Biochemist: How does a nanobody grip a helical surface where leucines and aromatic rings lie among glutamines and charged side chains? The target is 30S ribosomal protein S15 from the Bacillus cereus group.

Target: MGFRNRILPHHEQEANQLLHLLNYSVKKQVLSLQVKNREEYMKWLAKGIVARKQLLDLFKSKKEYDSFIKIRKDMKTNSLFKTEE

Starting nanobody: QLQLQESGPGLVKPSETLSLTCTVSGGSISSFDYYNSWIRQPPGKGLEWIGHIFTVPRTKYNPSLENRVTISVDTSKNQFSLKLSSVTAADTAVYYCARRDDDDTNPGSFAYRGQGTLVTVSS

In silico complex, binder last:
């Protein structure tokens, strides 16, 4: 649904920093194009790609946690797992 | 103008933790434009990259040291720090804090670095 629903609470500060970095990198890419500085453009493109990957890793952590929680809830309500030690 | 200054004990006993702080003045440690780095030079040897930290936080360490090194930042003091645990005589070196605008680890290409501080590991 929203951004914060896709992030574990203890990752929120890091996720916010990554969003700020992504926004900053796009701004720097636009400025680099305006002055036709290809080297600077590619540098900020690369920084943005890394930042996006890190943010996606945080989303993955949330998905994995939510899946783990759902599995535990399903085990509690499913008689097939009532004998689990 | 931008300055980087190392501080910390000049003498550390074997097996203890070496702890240094770099104070940045004339610029923000929180800038997305720069990587904040530690490098060292053992006596009679070349420069060695130890690691760096970027604001997001993101650290990267020299693989030969990574199990003993921690780099951290204190934005309220505009400082970043190095901790190197379990030191031996091989860790005796001049330690420099430095910054650069990319994540290259080549220690000879750092444009901004401090004057360096000698840390001796000795009983």
């Amino acid at each position: 649904m929203g951004f914060r629903n896709r992030i574990l609470p203890h990752h929120e500060q890091e996720a916010n920093q990554l969003l700020h970095l992504l926004n900053y990198s796009v701004k720097k890419q636009v400025l680099s194009l305006q002055v036709k500085n290809r080297e600077e453009y590619m540098k900020w493109l690369a920084k943005g790609i890394v930042a996006r990957k890190q943010l996606l890793d945080l989303f993955k952590s949330k998905k994995e946690y939510d899946s783990f929680i759902k599995i535990r809830k399903d085990m509690k309500t499913n008689s097939l797992f009532k004998t689990e030690e | 103008q931008l300055q980087l200054q190392e501080s910390g004990p000049g003498l550390v006993k074997p097996s203890e933790t070496l702890s240094l702080t770099c104070t940045v003045s004339g610029g923000s440690i929180s800038s997305f434009d720069y990587y904040n780095s530690w490098i060292r030079q053992p006596p009679g040897k070349g420069l060695e990259w130890i690691g760096h930290i970027f604001t997001v936080p993101r650290t990267k360490y020299n693989p030969s040291l990574e199990n003993r090194v921690t780099i951290s930042v204190d934005t309220s003091k505009n400082q970043f720090s190095l901790k190197l645990s379990s030191v031996t005589a091989a860790d005796t070196a001049v330690y420099y804090c430095a910054r650069r605008d990319d994540d290259d680890t080549n220690p000879g290409s750092f444009a901004y670095r401090g004057q360096g501080t000698l840390v001796t590991v000795s009983s």

Structural biologist: All structures and outcomes here are computed predictions, not experimental measurements. Numbering runs sequentially along each chain. Initially, the binder's Phe32 rests against target His20, Leu21 and Tyr24, while its Phe54 and Val56 cover target Leu21 and Leu18. Each trial modifies the best design so far, the template.

Biochemist: What does D33T + F54L + D101E do?

Structural biologist: The modelled interface deteriorates. In the template, binder Asp33 hydrogen-bonds to target Tyr24, Phe54 meets target Leu21, and Asp101 pairs with target Lys43. The variant has no reliable placement, so its contacts are unknown.

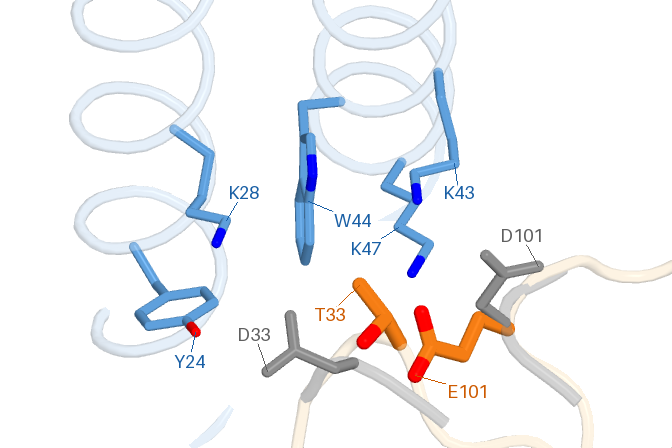
D33T and D101E are overlaid on the template near target Tyr24 and Lys43, with old side chains gray, new ones orange and target residues blue. Here and below, any dashes link polar atoms that lie close in one sampled model; the description keeps to bonds found in a majority of the models.

Biochemist: And T55V + P57V, in CDR2?

Structural biologist: It is a poorer predicted binder, with an uncertain pose. Binder Thr55 only grazes target Gln17 and Pro57 has no steady partner, so the contacts offer little explanation.

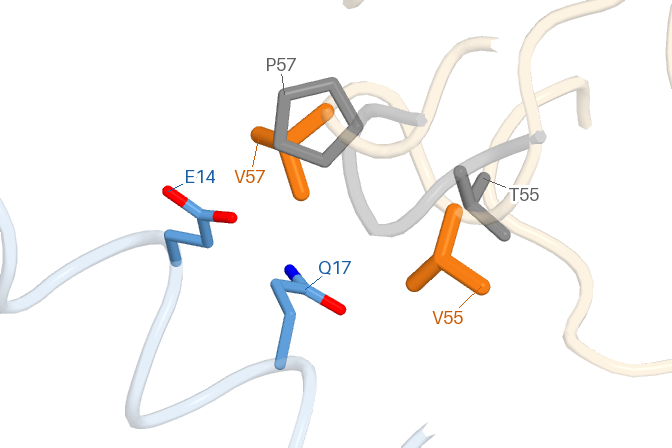
T55V and P57V appear beside target Glu14 and Gln17.

Biochemist: What about V56T + R58L + D101R + T105S?

Structural biologist: That is computed to be unfavorable, and no clear pose emerges. Reversing binder Asp101's charge beside target Lys43 could cause repulsion, and threonine may suit target Leu18 less than valine does, but neither mutation is isolated.

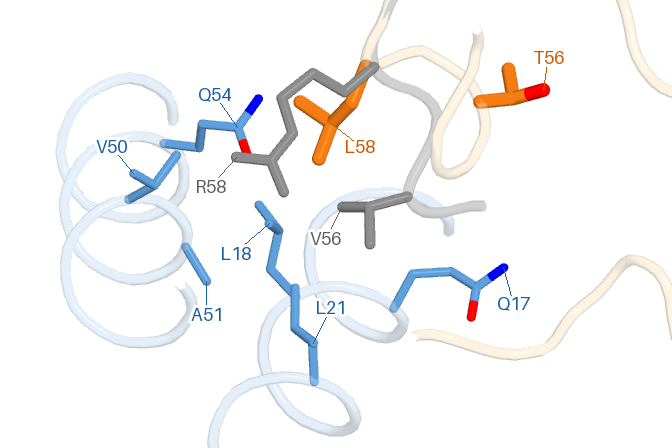
V56T and R58L are overlaid on the template near target Leu18 and Gln54.

Biochemist: How does F32M + Y35E + V56M fare?

Structural biologist: The modelled interface deteriorates, leaving the pose unresolved. Flexible methionines replace the binder's ring against target His20, Leu21 and Tyr24 and its valine against target Leu18, perhaps loosening both fits.

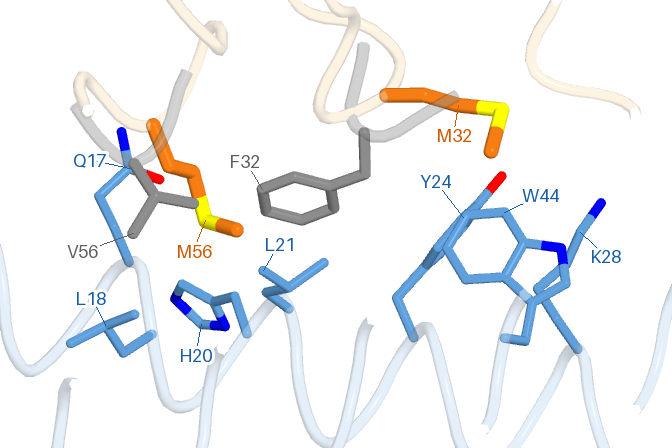
F32M and V56M are overlaid on the template near target Leu18, His20, Leu21 and Tyr24.

Biochemist: What happens with T55A + R58L?

Structural biologist: The modelled interface improves, and this becomes the template. Binder Arg58 hydrogen-bonds to target Gln54, whereas leucine lies against target Leu18, Val50 and Gln54, suggesting that this patch suits a nonpolar group. Binder Ala55 makes only glancing contact. CDR1 adjusts too: its Phe32 gains target Trp44, while its Asp33 trades target Tyr24 for a backbone hydrogen bond with Lys47.

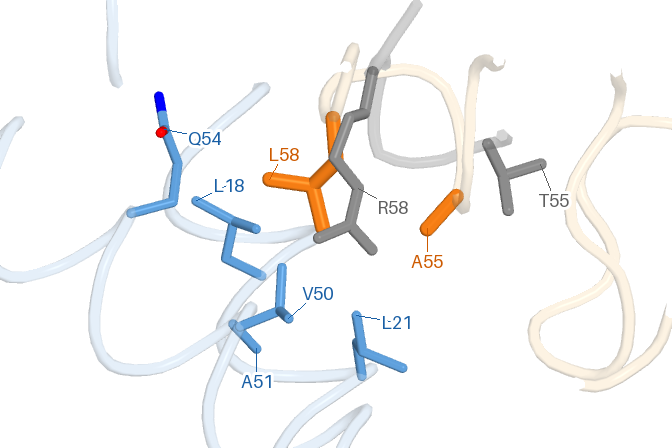
T55A and R58L are shown with target Leu18, Val50 and Gln54.

Biochemist: And S30K + V56I + P57V + D103G?

Structural biologist: This is a better predicted binder, and all four carry forward. Target Gln17 gains backbone hydrogen bonds with binder Lys30 and Ala55, plus packing from Ile56 and Val57. Binder Val57 also makes a backbone hydrogen bond to target Gln54, possibly because replacing proline frees an amide NH. Binder Phe32 loses its contacts with target Trp44 and Lys47.

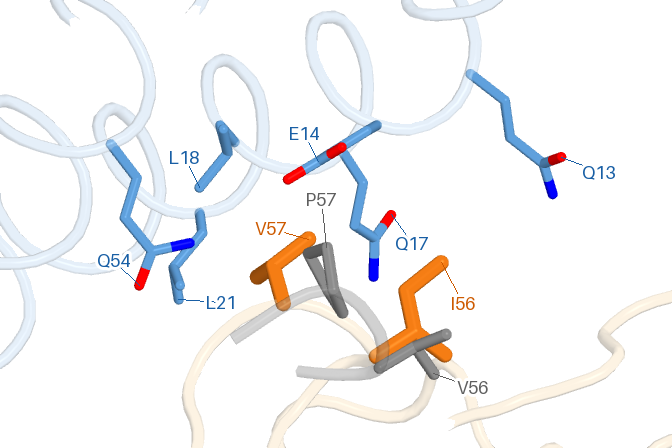
V56I and P57V appear with target Gln17, Leu18 and Gln54.

Biochemist: What of K30S + A55V + L58F + G103E?

Structural biologist: The modelled interface deteriorates sharply, with no dependable pose. Binder Ala55's backbone bonds to target Gln17, so branched valine might crowd that approach, though the other mutations could contribute.

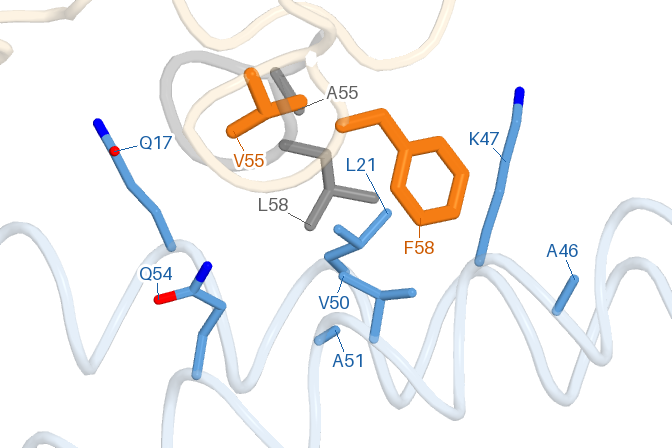
A55V and L58F are drawn with target Gln17, Leu21 and Val50.

Biochemist: How about F54V + L58V?

Structural biologist: It is a far poorer predicted binder and cannot be placed reliably. Binder Phe54 and Leu58 together cover target Leu21, Trp44, Lys47 and Val50. Valine is nonpolar too, but probably lacks the reach.

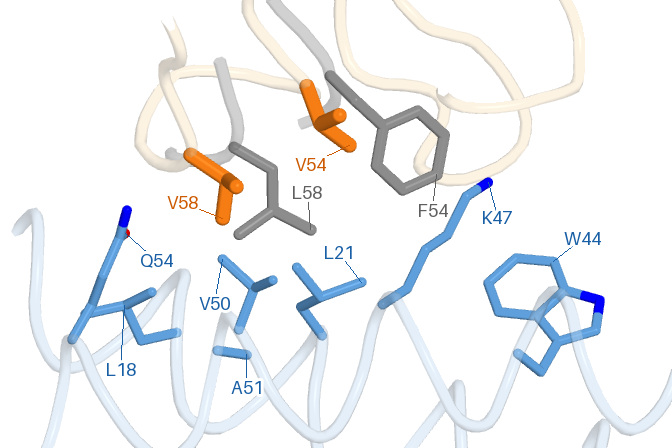
F54V and L58V are shown with target Leu21, Trp44, Lys47 and Val50.

Biochemist: And A55Y + I56H?

Structural biologist: The pair is computed to be strongly unfavorable, and the pose is uncertain. Both template residues engage target Gln17, where two rings may be hard to accommodate.

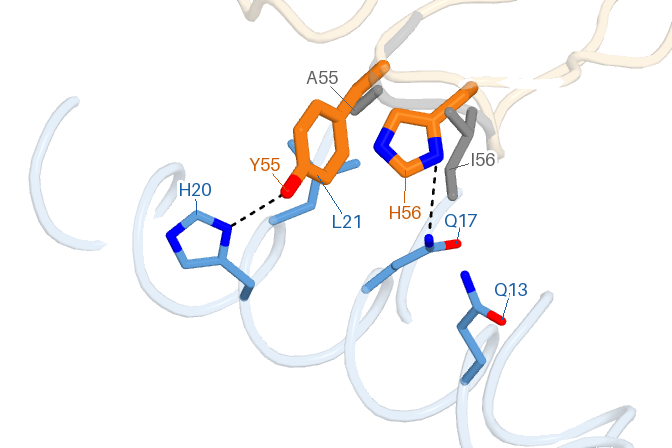
A55Y and I56H appear near target Gln13 and Gln17.

Biochemist: What does Y35D + L58F give?

Structural biologist: Predicted binding is about unchanged, so the template stays. Binder Asp35 lacks tyrosine's hydrogen bond and packing with target Lys47. Binder Phe58 keeps target Val50 but exchanges Leu21 and Lys47 for Leu18 and Gln54. Either both mutations are tolerated or their effects cancel.

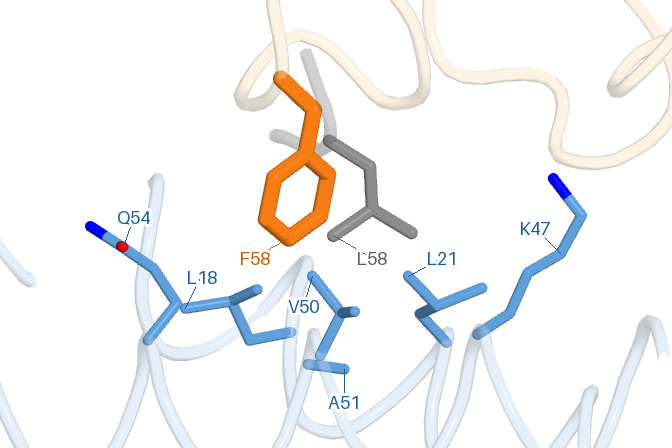
L58F is drawn with target Leu18, Val50 and Gln54.

Biochemist: What about I29L + N106D + S109A?

Structural biologist: The modelled interface improves, making this the template. None of these binder positions steadily touches the target before or after, so the contacts do not explain the gain.

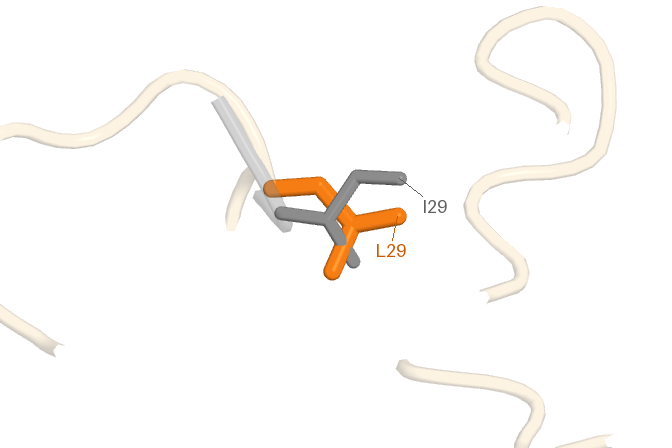
I29L is shown with no target residue close enough to draw.

Biochemist: And K30S + I56V + G108L + A111D?

Structural biologist: That makes a much poorer predicted binder. Its Ser30 keeps the backbone bond to target Gln17 but loses lysine's packing there. Its shorter Val56 loses target Gln13, as does framework Thr75. Binder positions 108 and 111 have no steady contacts, so thinner packing around these glutamines is a plausible cause.

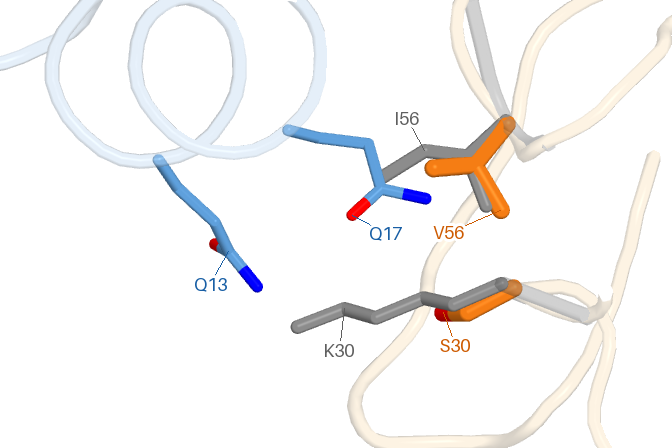
K30S and I56V appear beside target Gln13 and Gln17.

Biochemist: How does N36W + L58W + G108L + A111D turn out?

Structural biologist: It is computed to be favorable, and all four join the template. Binder Trp58 keeps leucine's contacts with target Leu21, Lys47 and Val50, adds Ala51, and hydrogen-bonds to Gln54. Indole's broad face and NH donor seem suited to this mixed patch, although the other three mutations could act indirectly. Binder Asp33 regains target Tyr24, while binder Phe54 loses target Trp44 and Lys47.

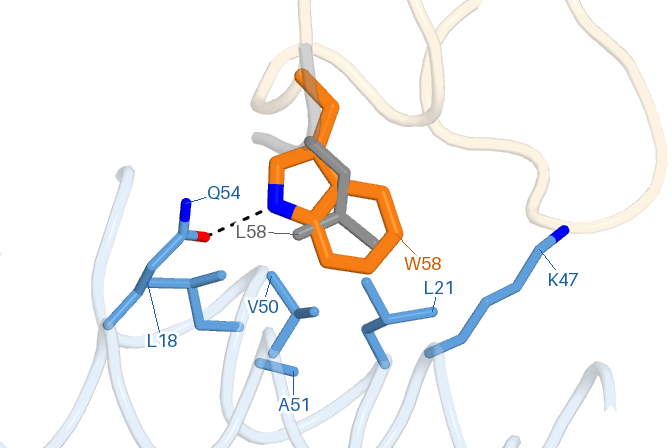
L58W is shown with target Leu21, Lys47, Val50, Ala51 and Gln54.

Biochemist: What follows from F32Y + D33V + A55S + D102Q?

Structural biologist: The modelled interface deteriorates greatly, and the nanobody moves to another surface, including target His10, Ser61 and Tyr65. Binder Asp102's salt bridges to target Lys43 and Lys47 disappear, along with Asp33's bond to target Tyr24. Those links may help specify the original site.

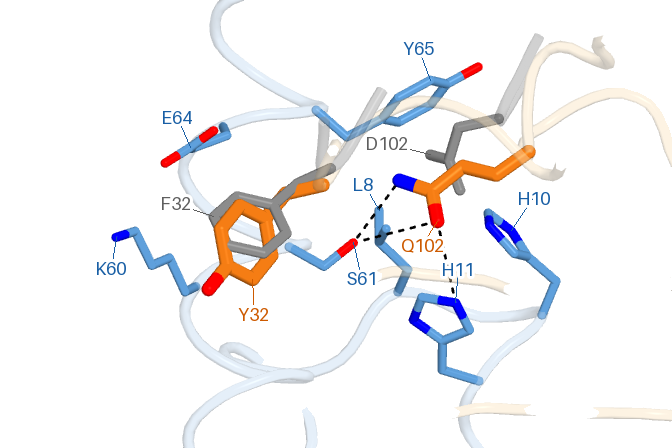
F32Y and D102Q appear with the template overlaid, near target His10, Ser61 and Tyr65.

Biochemist: And F32D + F54Y + I56D + W58Q?

Structural biologist: It is a far poorer predicted binder, without a settled pose. Three of the replaced residues cover target Leu21, and the fourth meets target Gln13 and Gln17. Burying more polar groups there, especially aspartates, probably carries a desolvation cost.

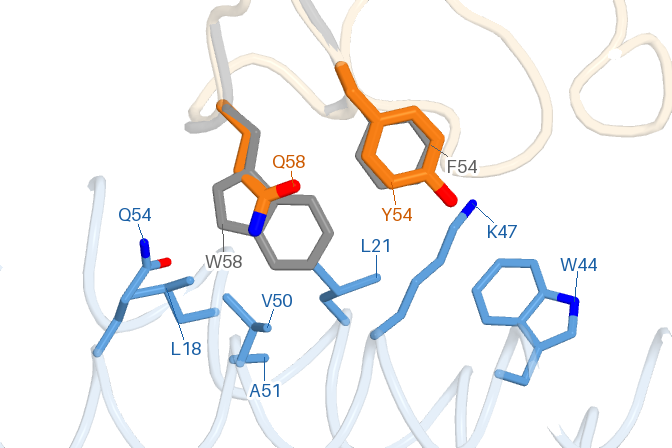
F54Y and W58Q are overlaid on the template near target Leu21, Val50 and Gln54.

Biochemist: What about D33W + I56N + W58L + G103D?

Structural biologist: The set is computed to be highly unfavorable, with no trustworthy placement. It removes the binder side chains that hydrogen-bond to target Tyr24 and Gln54, and makes position 56 polar. Leucine serves at 58 in earlier templates, so it is unlikely to explain everything.

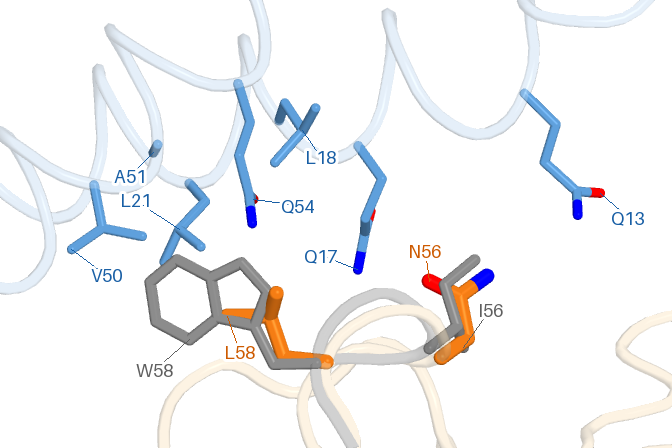
I56N and W58L are overlaid on the template near target Gln13, Gln17 and Gln54.

Biochemist: And Y35F + I56M + D102L + G103A?

Structural biologist: The modelled interface deteriorates markedly, and the new contacts are unclear. The binder gives up Tyr35's hydroxyl and Asp102's carboxylate, which may leave target Lys43 and Lys47 short of polar partners.

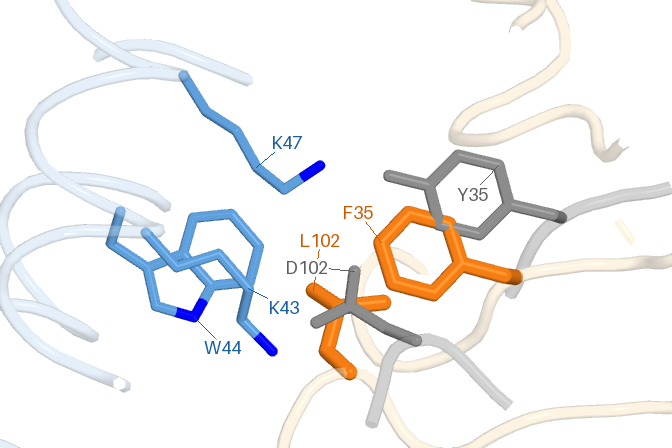
Y35F and D102L are drawn with target Lys43, Trp44 and Lys47.

Biochemist: Which design is best overall?

Structural biologist: The template that results from N36W + L58W + G108L + A111D. It is a far better predicted binder than the start, with a confidently modelled interface.

Its sequence: QLQLQESGPGLVKPSETLSLTCTVSGGSLKSFDYYWSWIRQPPGKGLEWIGHIFAIVWTKYNPSLENRVTISVDTSKNQFSLKLSSVTAADTAVYYCARRDDGDTDPLAFDYRGQGTLVTVSS

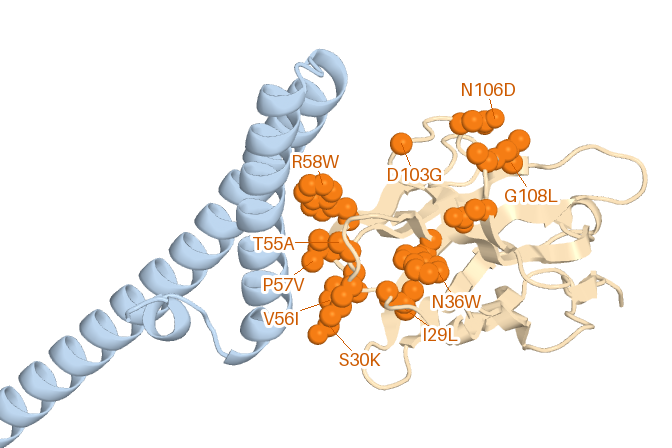
The whole complex shows the target in pale blue, the binder in pale orange, and side chains that differ from the start as orange spheres.

Biochemist: So what does this target want from a binder?

Structural biologist: The predictions favor aromatic cover for target Leu21 and its neighbors, from binder Phe32, Phe54 and Trp58, with the tryptophan also hydrogen-bonding to target Gln54. Around target Gln17, they favor a small binder Ala55, branched nonpolar Ile56 and Val57, and the long side chain of Lys30. Polar partners complete the site: binder Asp33 for target Tyr24, binder Asp102 for target Lys43 and Lys47 despite nearby Glu40, and the apparently more dispensable binder Tyr35 for target Lys47.

They disfavor shrinking the binder's nonpolar contacts or making them polar, adding bulk at its position 55, and removing the charge at 102. Because every trial combines mutations, these preferences remain inferences.